# Fitting a helical minibinder to a lactococcin 972 family bacteriocin

Target sequence: MRRSFLGGSITALLTTGALAGAMGAALAATSIGGGTWHHGVTETSVYSNYHHPYNCHGSTAVGTYTDRSRNTEPGRTSHAGAPKAWTNNQSYYRNGC

Starting binder sequence: MSDDIDALIQQLQEAKIDFLEQLGKEFGLPPDSPEMRAANDKMSDAIDDFQDRAESSAAAASS

Predicted structure:
Amino acid sequence: MRRSFLGGSITALLTTGALAGAMGAALAATSIGGGTWHHGVTETSVYSNYHHPYNCHGSTAVGTYTDRSRNTEPGRTSHAGAPKAWTNNQSYYRNGC
Amino acid sequence: MSDDIDALIQQLQEAKIDFLEQLGKEFGLPPDSPEMRAANDKMSDAIDDFQDRAESSAAAASS
Repeated sequence: MRRSFLGGSITALLTTGALAGAMGAALAATSIGGGTWHHGVTETSVYSNYHHPYNCHGSTAVGTYTDRSRNTEPGRTSHAGAPKAWTNNQSYYRNGC
Repeated sequence: MSDDIDALIQQLQEAKIDFLEQLGKEFGLPPDSPEMRAANDKMSDAIDDFQDRAESSAAAASS
């Protein structure tokens, strides 16, 4: 599913990471689907964290295994993480349940 | 408030990942096995419950 390409999703992935450094938290965040999505790959893991203020939501991280968060109530951040795989590390969000 | 809690939860997720990876290696379980998925689900639920408690406590302290 490529969807309509909300123009911020591709660009914001890298740009938001470059803007990290504000007081309190340095976050690589993407505003997408009506919420805020933090995702990426570290030296050891792949992660997918998604916050939505109004919708039931969730997130999924795919590394050596798939970690699908449970459905998460509005106002909370869902968290998903898995060990980094050789290839095919993926992150997804769900803005509805 | 949520930024501090999100960073803590990320640290717990990373600890979960490391623990489960080591556990799978020790018991020879494939990473995508039902056992590893069940263990991950239990730990993820515990982390989510901790997040609920932490966010509730932070909200009460701010009020």

The target was a bacteriocin of the lactococcin 972 family from Nocardiopsis, and the sequence shown may be one domain of it. The binder was a 63-residue miniprotein with two helices joined by a loop.

The site consisted of several target strands and their adjoining loops. The binder's first helix lay against the target's Asn49, Thr77, His79 and the stretch from Gly81 to Pro83, and also reached Asp67. The second helix met the target's Tyr65, Asp67 and Thr77 and presented a row of acidic side chains to Arg70 and Arg76.

All structures and outcomes described here were computed from predictions of the interface, and none was measured. Each candidate carried one or more swaps and was compared with the template, the best design up to that point.

## Along the first helix

The first candidate carried Q11K. The binder's Gln11, in the first helix, had no lasting contact with the target. Predicted binding was essentially unchanged, and the starting design remained the template. Lys11 found no regular partner either, which suggested that the added charge had little to act on.

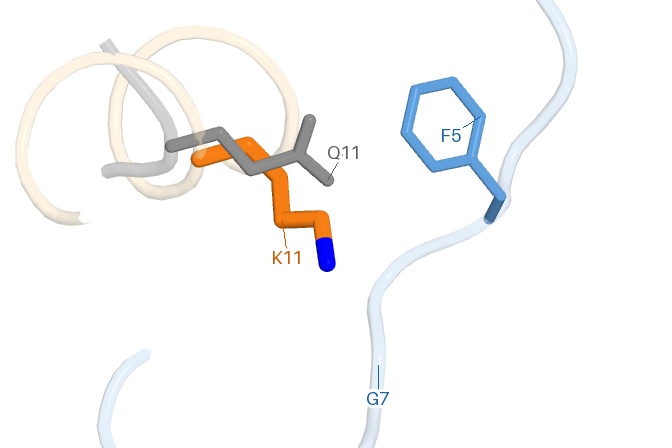
The Q11K swap near target Phe5 and Gly7, with the old side chain in gray, the new one in orange and target residues in blue. Only one of the repeated predictions is pictured each time, with dashes for its possible hydrogen bonds; the text counts only contacts that most of the models share.

The swap E21I replaced a glutamate farther along the helix that rested against the target's Pro83. This candidate was more likely to bind, by the model, and became the template. Ile21 still lay on Pro83, but the binder shifted: its Gln13 gained hydrogen bonds to target Asn49 and the backbone of Ala80, and its Ile17 reached target Ser45. A proline ring offers a nonpolar surface, so a hydrocarbon side chain probably suited it better than a carboxylate, which is costly to take out of water.

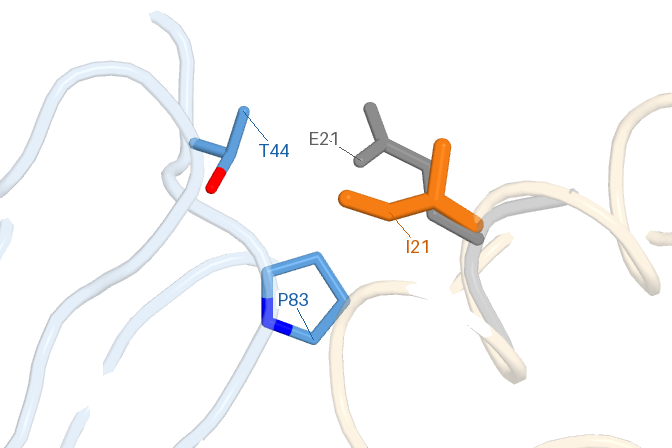
E21I beside target Thr44 and Pro83, with the old binder superimposed on the new pose.

In the next candidate, K16H altered the first-helix lysine that formed a salt bridge with the target's Asp67. Predicted binding was greatly reduced, and the swap was discarded. The model could not place this binder with confidence, so the contacts of His16 were unknown. Histidine is shorter than lysine and mostly uncharged at neutral pH, making loss of the salt bridge a plausible cause.

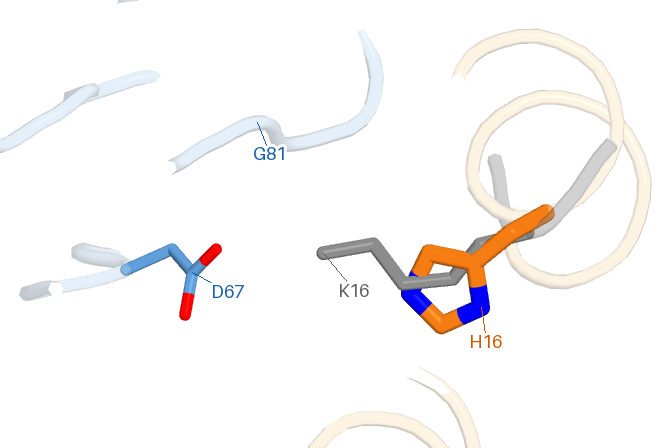
K16H with target Asp67 and Gly81, the candidate superimposed on the template's pose.

## The binder's tail and the region around target Asp67

Near the end of the second helix, A61L enlarged an alanine that made no persistent contact with the target. The candidate was about as likely to bind as the template, by the model, and was not adopted. Although the pose moved, Leu61 also stayed free of steady contact, so its extra nonpolar surface apparently went unused.

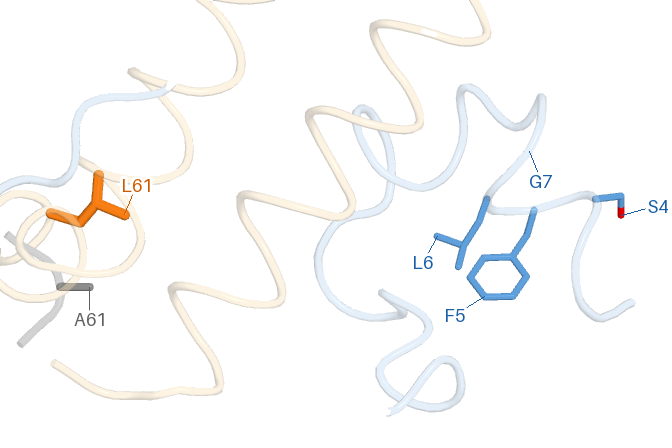
A61L shown with target Ser4, Phe5, Leu6 and Gly7.

The binder's Asn40, also in the second helix, hydrogen-bonded to target Tyr65 and Asp67 and lay against the tyrosine. With the swap N40T, predicted binding was reduced, so asparagine stayed. Thr40 only grazed Tyr65, and in the shifted pose binder Gln51 no longer rested on target Thr77. Threonine can form hydrogen bonds, but its short, branched side chain probably could not span the partners that the amide had joined.

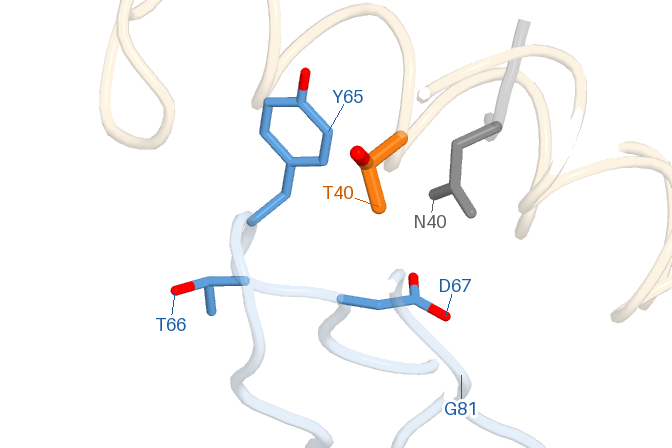
N40T among target Tyr65, Thr66, Asp67 and Gly81.

The swap K16Q put glutamine in place of the lysine paired with target Asp67. By the model, this candidate was less likely to bind, and the template kept Lys16. No reliable pose emerged from which to read new contacts. Glutamine is fairly long and polar but neutral, so the result was consistent with a need for positive charge here.

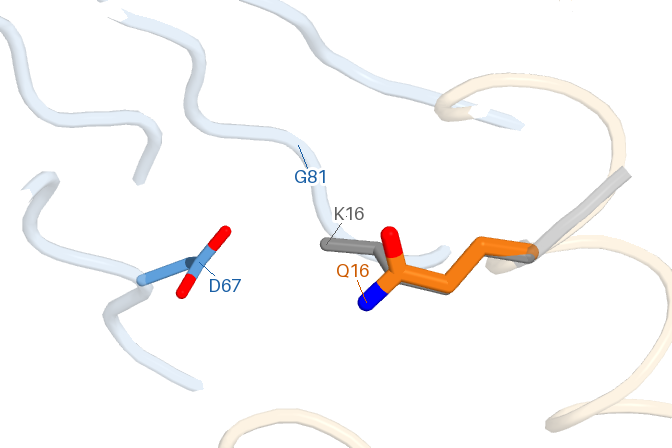
K16Q with target Asp67 and Gly81, the candidate overlaid on the template's pose.

## The target's loops and the surface around His79

The candidate E14Q exchanged an acid for its amide in the first helix, where Glu14 had no consistent target partner. Predicted binding was greatly improved, and Gln14 joined Ile21 in the template. The new side chain hydrogen-bonded to target Thr44 and Ser45. The binder moved as well, giving up the bonds from its Gln13 to target Asn49 and Ala80 and the contact between its Ile47 and target His79. An amide both donates and accepts hydrogen bonds and is easier to bury than a charge, which may explain its fit to this neutral, hydroxyl-rich patch.

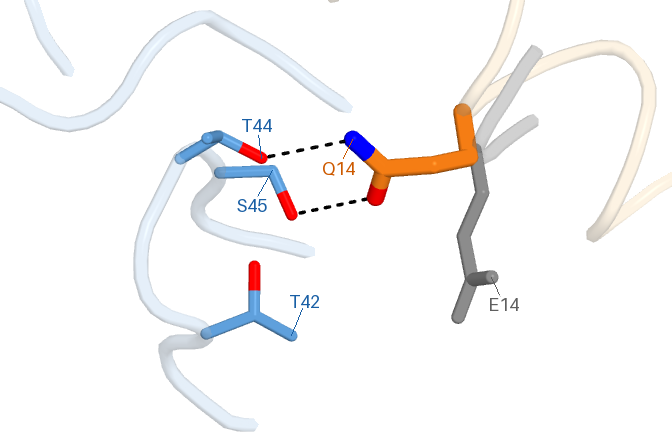
E14Q beside target Thr42, Thr44 and Ser45.

In the second helix, E55D shortened a glutamate that lay along the target's Arg76. The model rated this candidate less likely to bind, and it was set aside. Asp55 formed a salt bridge with Arg76, and the pose changed, restoring the contacts of binder Gln13 and Ile47 that had just been lost while loosening binder Asp6 from target Thr77. The new ion pair apparently did not make up for the packing of the longer side chain.

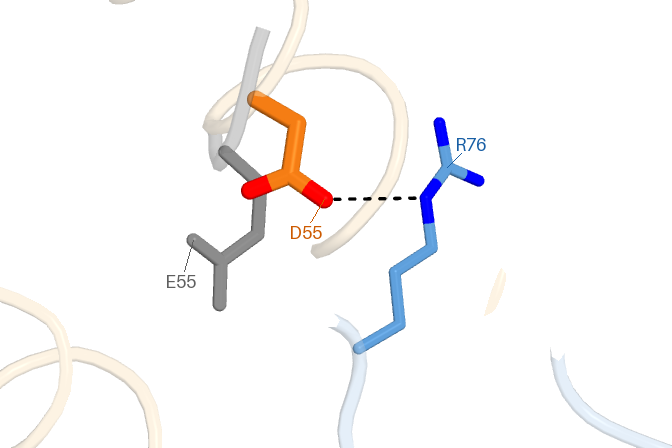
E55D and target Arg76, with the old binder superimposed on the new pose.

Another candidate combined Q13P and E55A. In the template, Gln13 rested on target His79, and Glu55 on target Arg76. Predicted binding was sharply reduced, and neither swap was kept. Pro13 touched target Asn49 and His79, while Ala55 scarcely reached Arg76. The binder repositioned and picked up other contacts, but its Asp6 left target Thr77 and its Ile9 left His79. Proline lacks a backbone amide hydrogen and may have distorted the first helix, while alanine removed most of a packing surface. The two effects could not be separated.

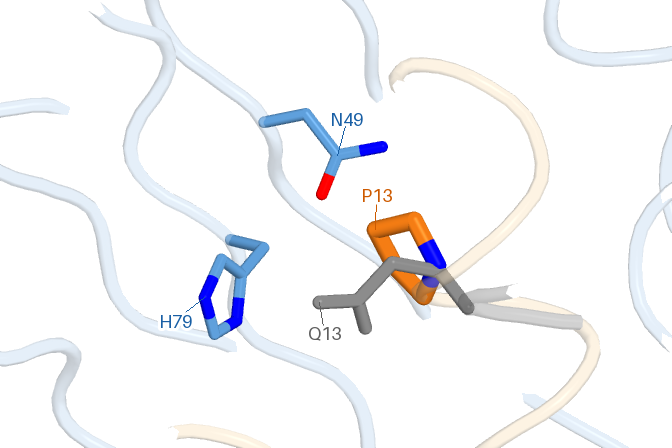
Q13P near target Asn49 and His79, with the old binder overlaid on the new pose.

The swaps I17V and D48Y changed one residue in each helix. Ile17 sat against target Ser45, Gly81, Ala82 and Pro83, while Asp48 lay against target Arg70 and formed a salt bridge with it. Predicted binding was improved, and both swaps entered the template. Val17 kept the same partners with a smaller side chain. Tyr48 covered target Ser69 and Arg70 and hydrogen-bonded to the backbone of His79. Binder Gln14 also gained a bond to target Thr42, and Ile21 reached target Thr44, although Asp6 lost its packing against target Thr77. The tyrosine's broad ring and distant hydroxyl offered one explanation and a closer seating of the first helix another, but neither swap was tested alone.

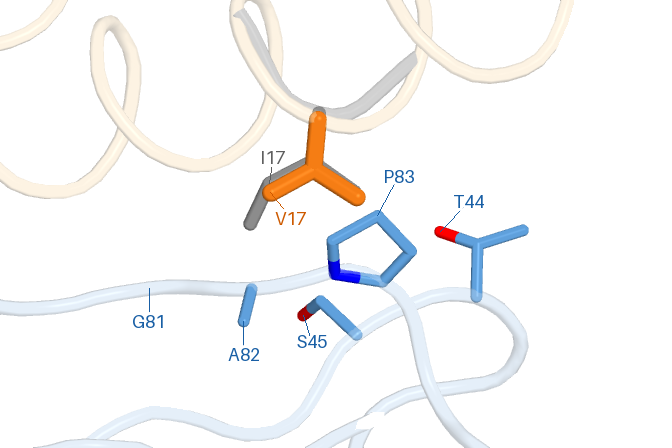
I17V among target Thr44, Ser45, Gly81, Ala82 and Pro83, with the old binder superimposed on the new pose.

## Target Asp67, Tyr65 and the arginines

K16Q was then applied to the updated template, in which Lys16 both paired with target Asp67 and hydrogen-bonded to the backbone of Gly81. The candidate was much less likely to bind, by the model, and was dropped. Gln16 held no stable contact. Losses in the second helix included a hydrogen bond from binder Ser44 to target Asp67 and a salt bridge from binder Asp45 to target Arg70. Lysine's ammonium group seemed to tie two target strands to the binder in a way the neutral amide could not.

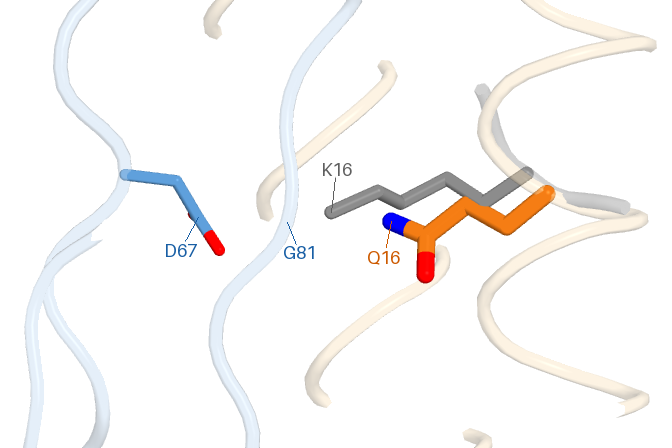
K16Q beside target Asp67 and Gly81.

The swap N40H placed a ring where the binder's asparagine had hydrogen-bonded to target Tyr65 and Asp67. Predicted binding was reduced, leaving the template as it was. His40 touched both residues but bonded to neither. Elsewhere, binder Asp6 moved from target Thr77 to His79, and Gln14 lost its bonds to target Thr42 and Ser45. Together with N40T, this suggested that the position depended on the hydrogen-bonding geometry of asparagine.

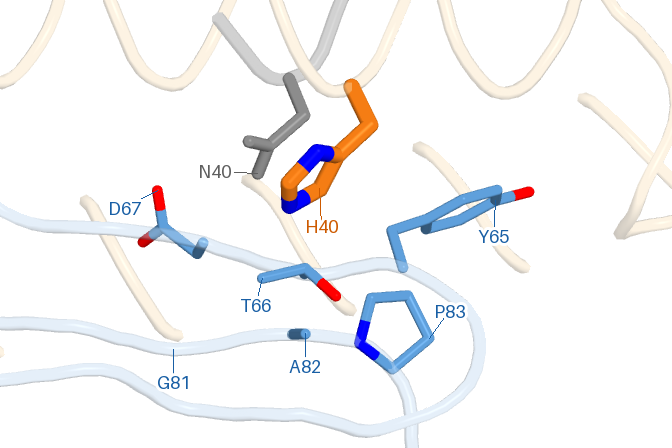
N40H with target Tyr65, Asp67 and the stretch from Gly81 to Pro83.

E55D was also tried on this template, where Glu55 still leaned on target Arg76. Predicted binding was greatly reduced, and glutamate was retained. Asp55 now had no steady partner. In both backgrounds the shorter acid had fared worse despite carrying the same charge, which pointed to reach as the useful property. The contacts alone did not explain why the loss was so large.

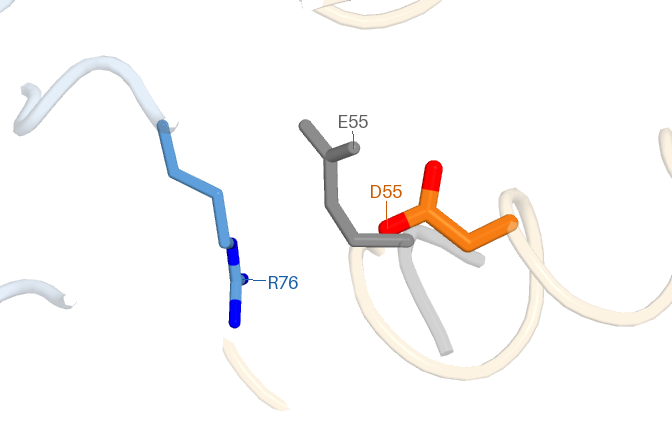
E55D next to target Arg76.

A further candidate paired Q10S with N40H. Gln10, in the first helix, only brushed target Asn49 and His79, whereas Asn40 held its hydrogen bonds to target Tyr65 and Asp67. By the model, the pair made binding far less likely, and it was not carried forward. Ser10 made only a glancing contact with His79. His40 again packed without hydrogen bonding, Gln14 again lost its bonds to target Thr42 and Ser45, and binder Asp18 lost one to target Thr44. Because N40H alone had cost less, the serine probably added to the damage, at least in this combination.

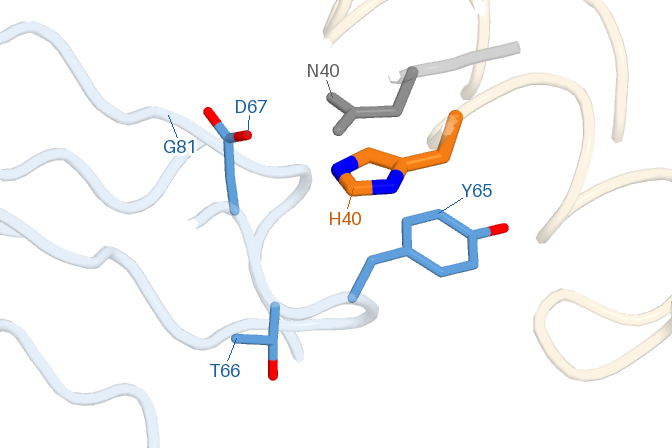
The N40H swap of the paired candidate, with target Tyr65, Thr66, Asp67 and Gly81.

The swap D49E lengthened a second-helix aspartate that formed a salt bridge with target Arg70. This candidate was more likely to bind, by the model, and became the template. Glu49 had no lasting target contact. Binder Asp6 settled back against target Thr77, but the links from binder Ser44, Asp45 and Tyr48 to target Asp67, Arg70 and Ser69, respectively, disappeared. These contact changes did not readily explain the improvement.

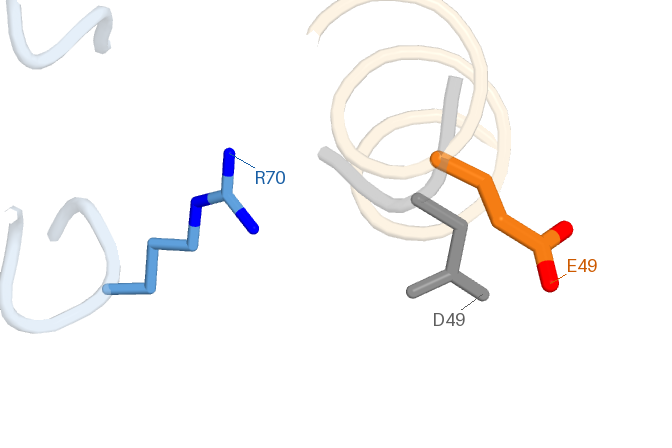
D49E beside target Arg70.

The swaps K16R and M36F were made together. Lys16 bridged target Asp67 and the backbone of Gly81, while Met36, in the second helix, lightly touched target Tyr65. Predicted binding was greatly reduced, and both were rejected. Arg16 preserved the lysine's interactions and Phe36 packed against Tyr65, but binder Asp6 and Gln14 lost their packing against target Thr77 and Thr42, respectively. Either bulkier side chain might have disturbed the wider fit, although the contacts gave no clear cause and neither swap could be blamed alone.

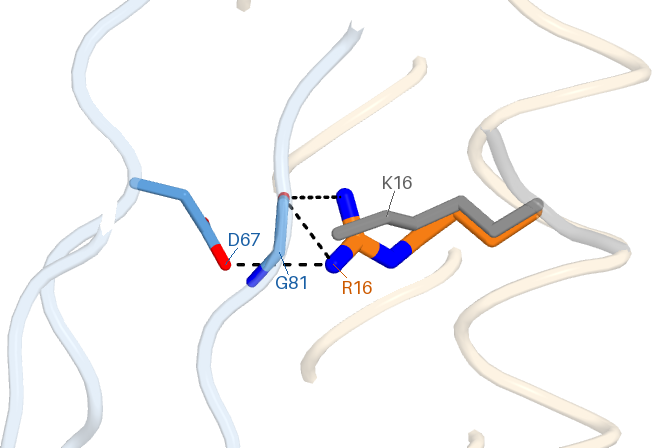
K16R with target Asp67 and Gly81.

## The whole interface

The best design carried E14Q, I17V, E21I, D48Y and D49E. It was far more likely to bind than the starting design, by the model, and its interface was predicted with confidence.

Final binder sequence: MSDDIDALIQQLQQAKVDFLIQLGKEFGLPPDSPEMRAANDKMSDAIYEFQDRAESSAAAASS

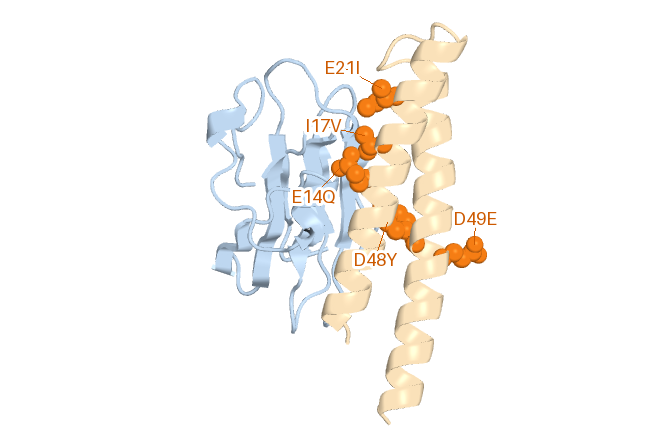
The final complex, with the target in pale blue, the binder in pale orange and the side chains that differ from the start as orange spheres.

On the binder's first helix, the predictions favored a neutral amide at position 14 for target Thr42, Thr44 and Ser45, lysine at 16 for target Asp67 and the Gly81 backbone, and branched nonpolar residues at 17 and 21 around target Pro83. On the second helix, they favored asparagine at 40 for target Tyr65 and Asp67, and a full-length glutamate at 55 against target Arg76. Tyrosine at 48, lying over target Arg70, was favored in combination with Val17. Glutamate was preferred to aspartate at 49 without an evident structural reason, while the swaps at 11 and 61 made little difference.

The predictions argued against glutamate at binder positions 14 and 21, histidine or glutamine at 16, threonine or histidine at 40, and a shorter side chain at 55. Proline at 13, serine at 10, and arginine at 16 with phenylalanine at 36 appeared only in disfavored pairs and called for caution. Overall, the model favored side chains that matched each patch of this target in both polarity and reach, and an added salt bridge alone did not ensure better predicted binding.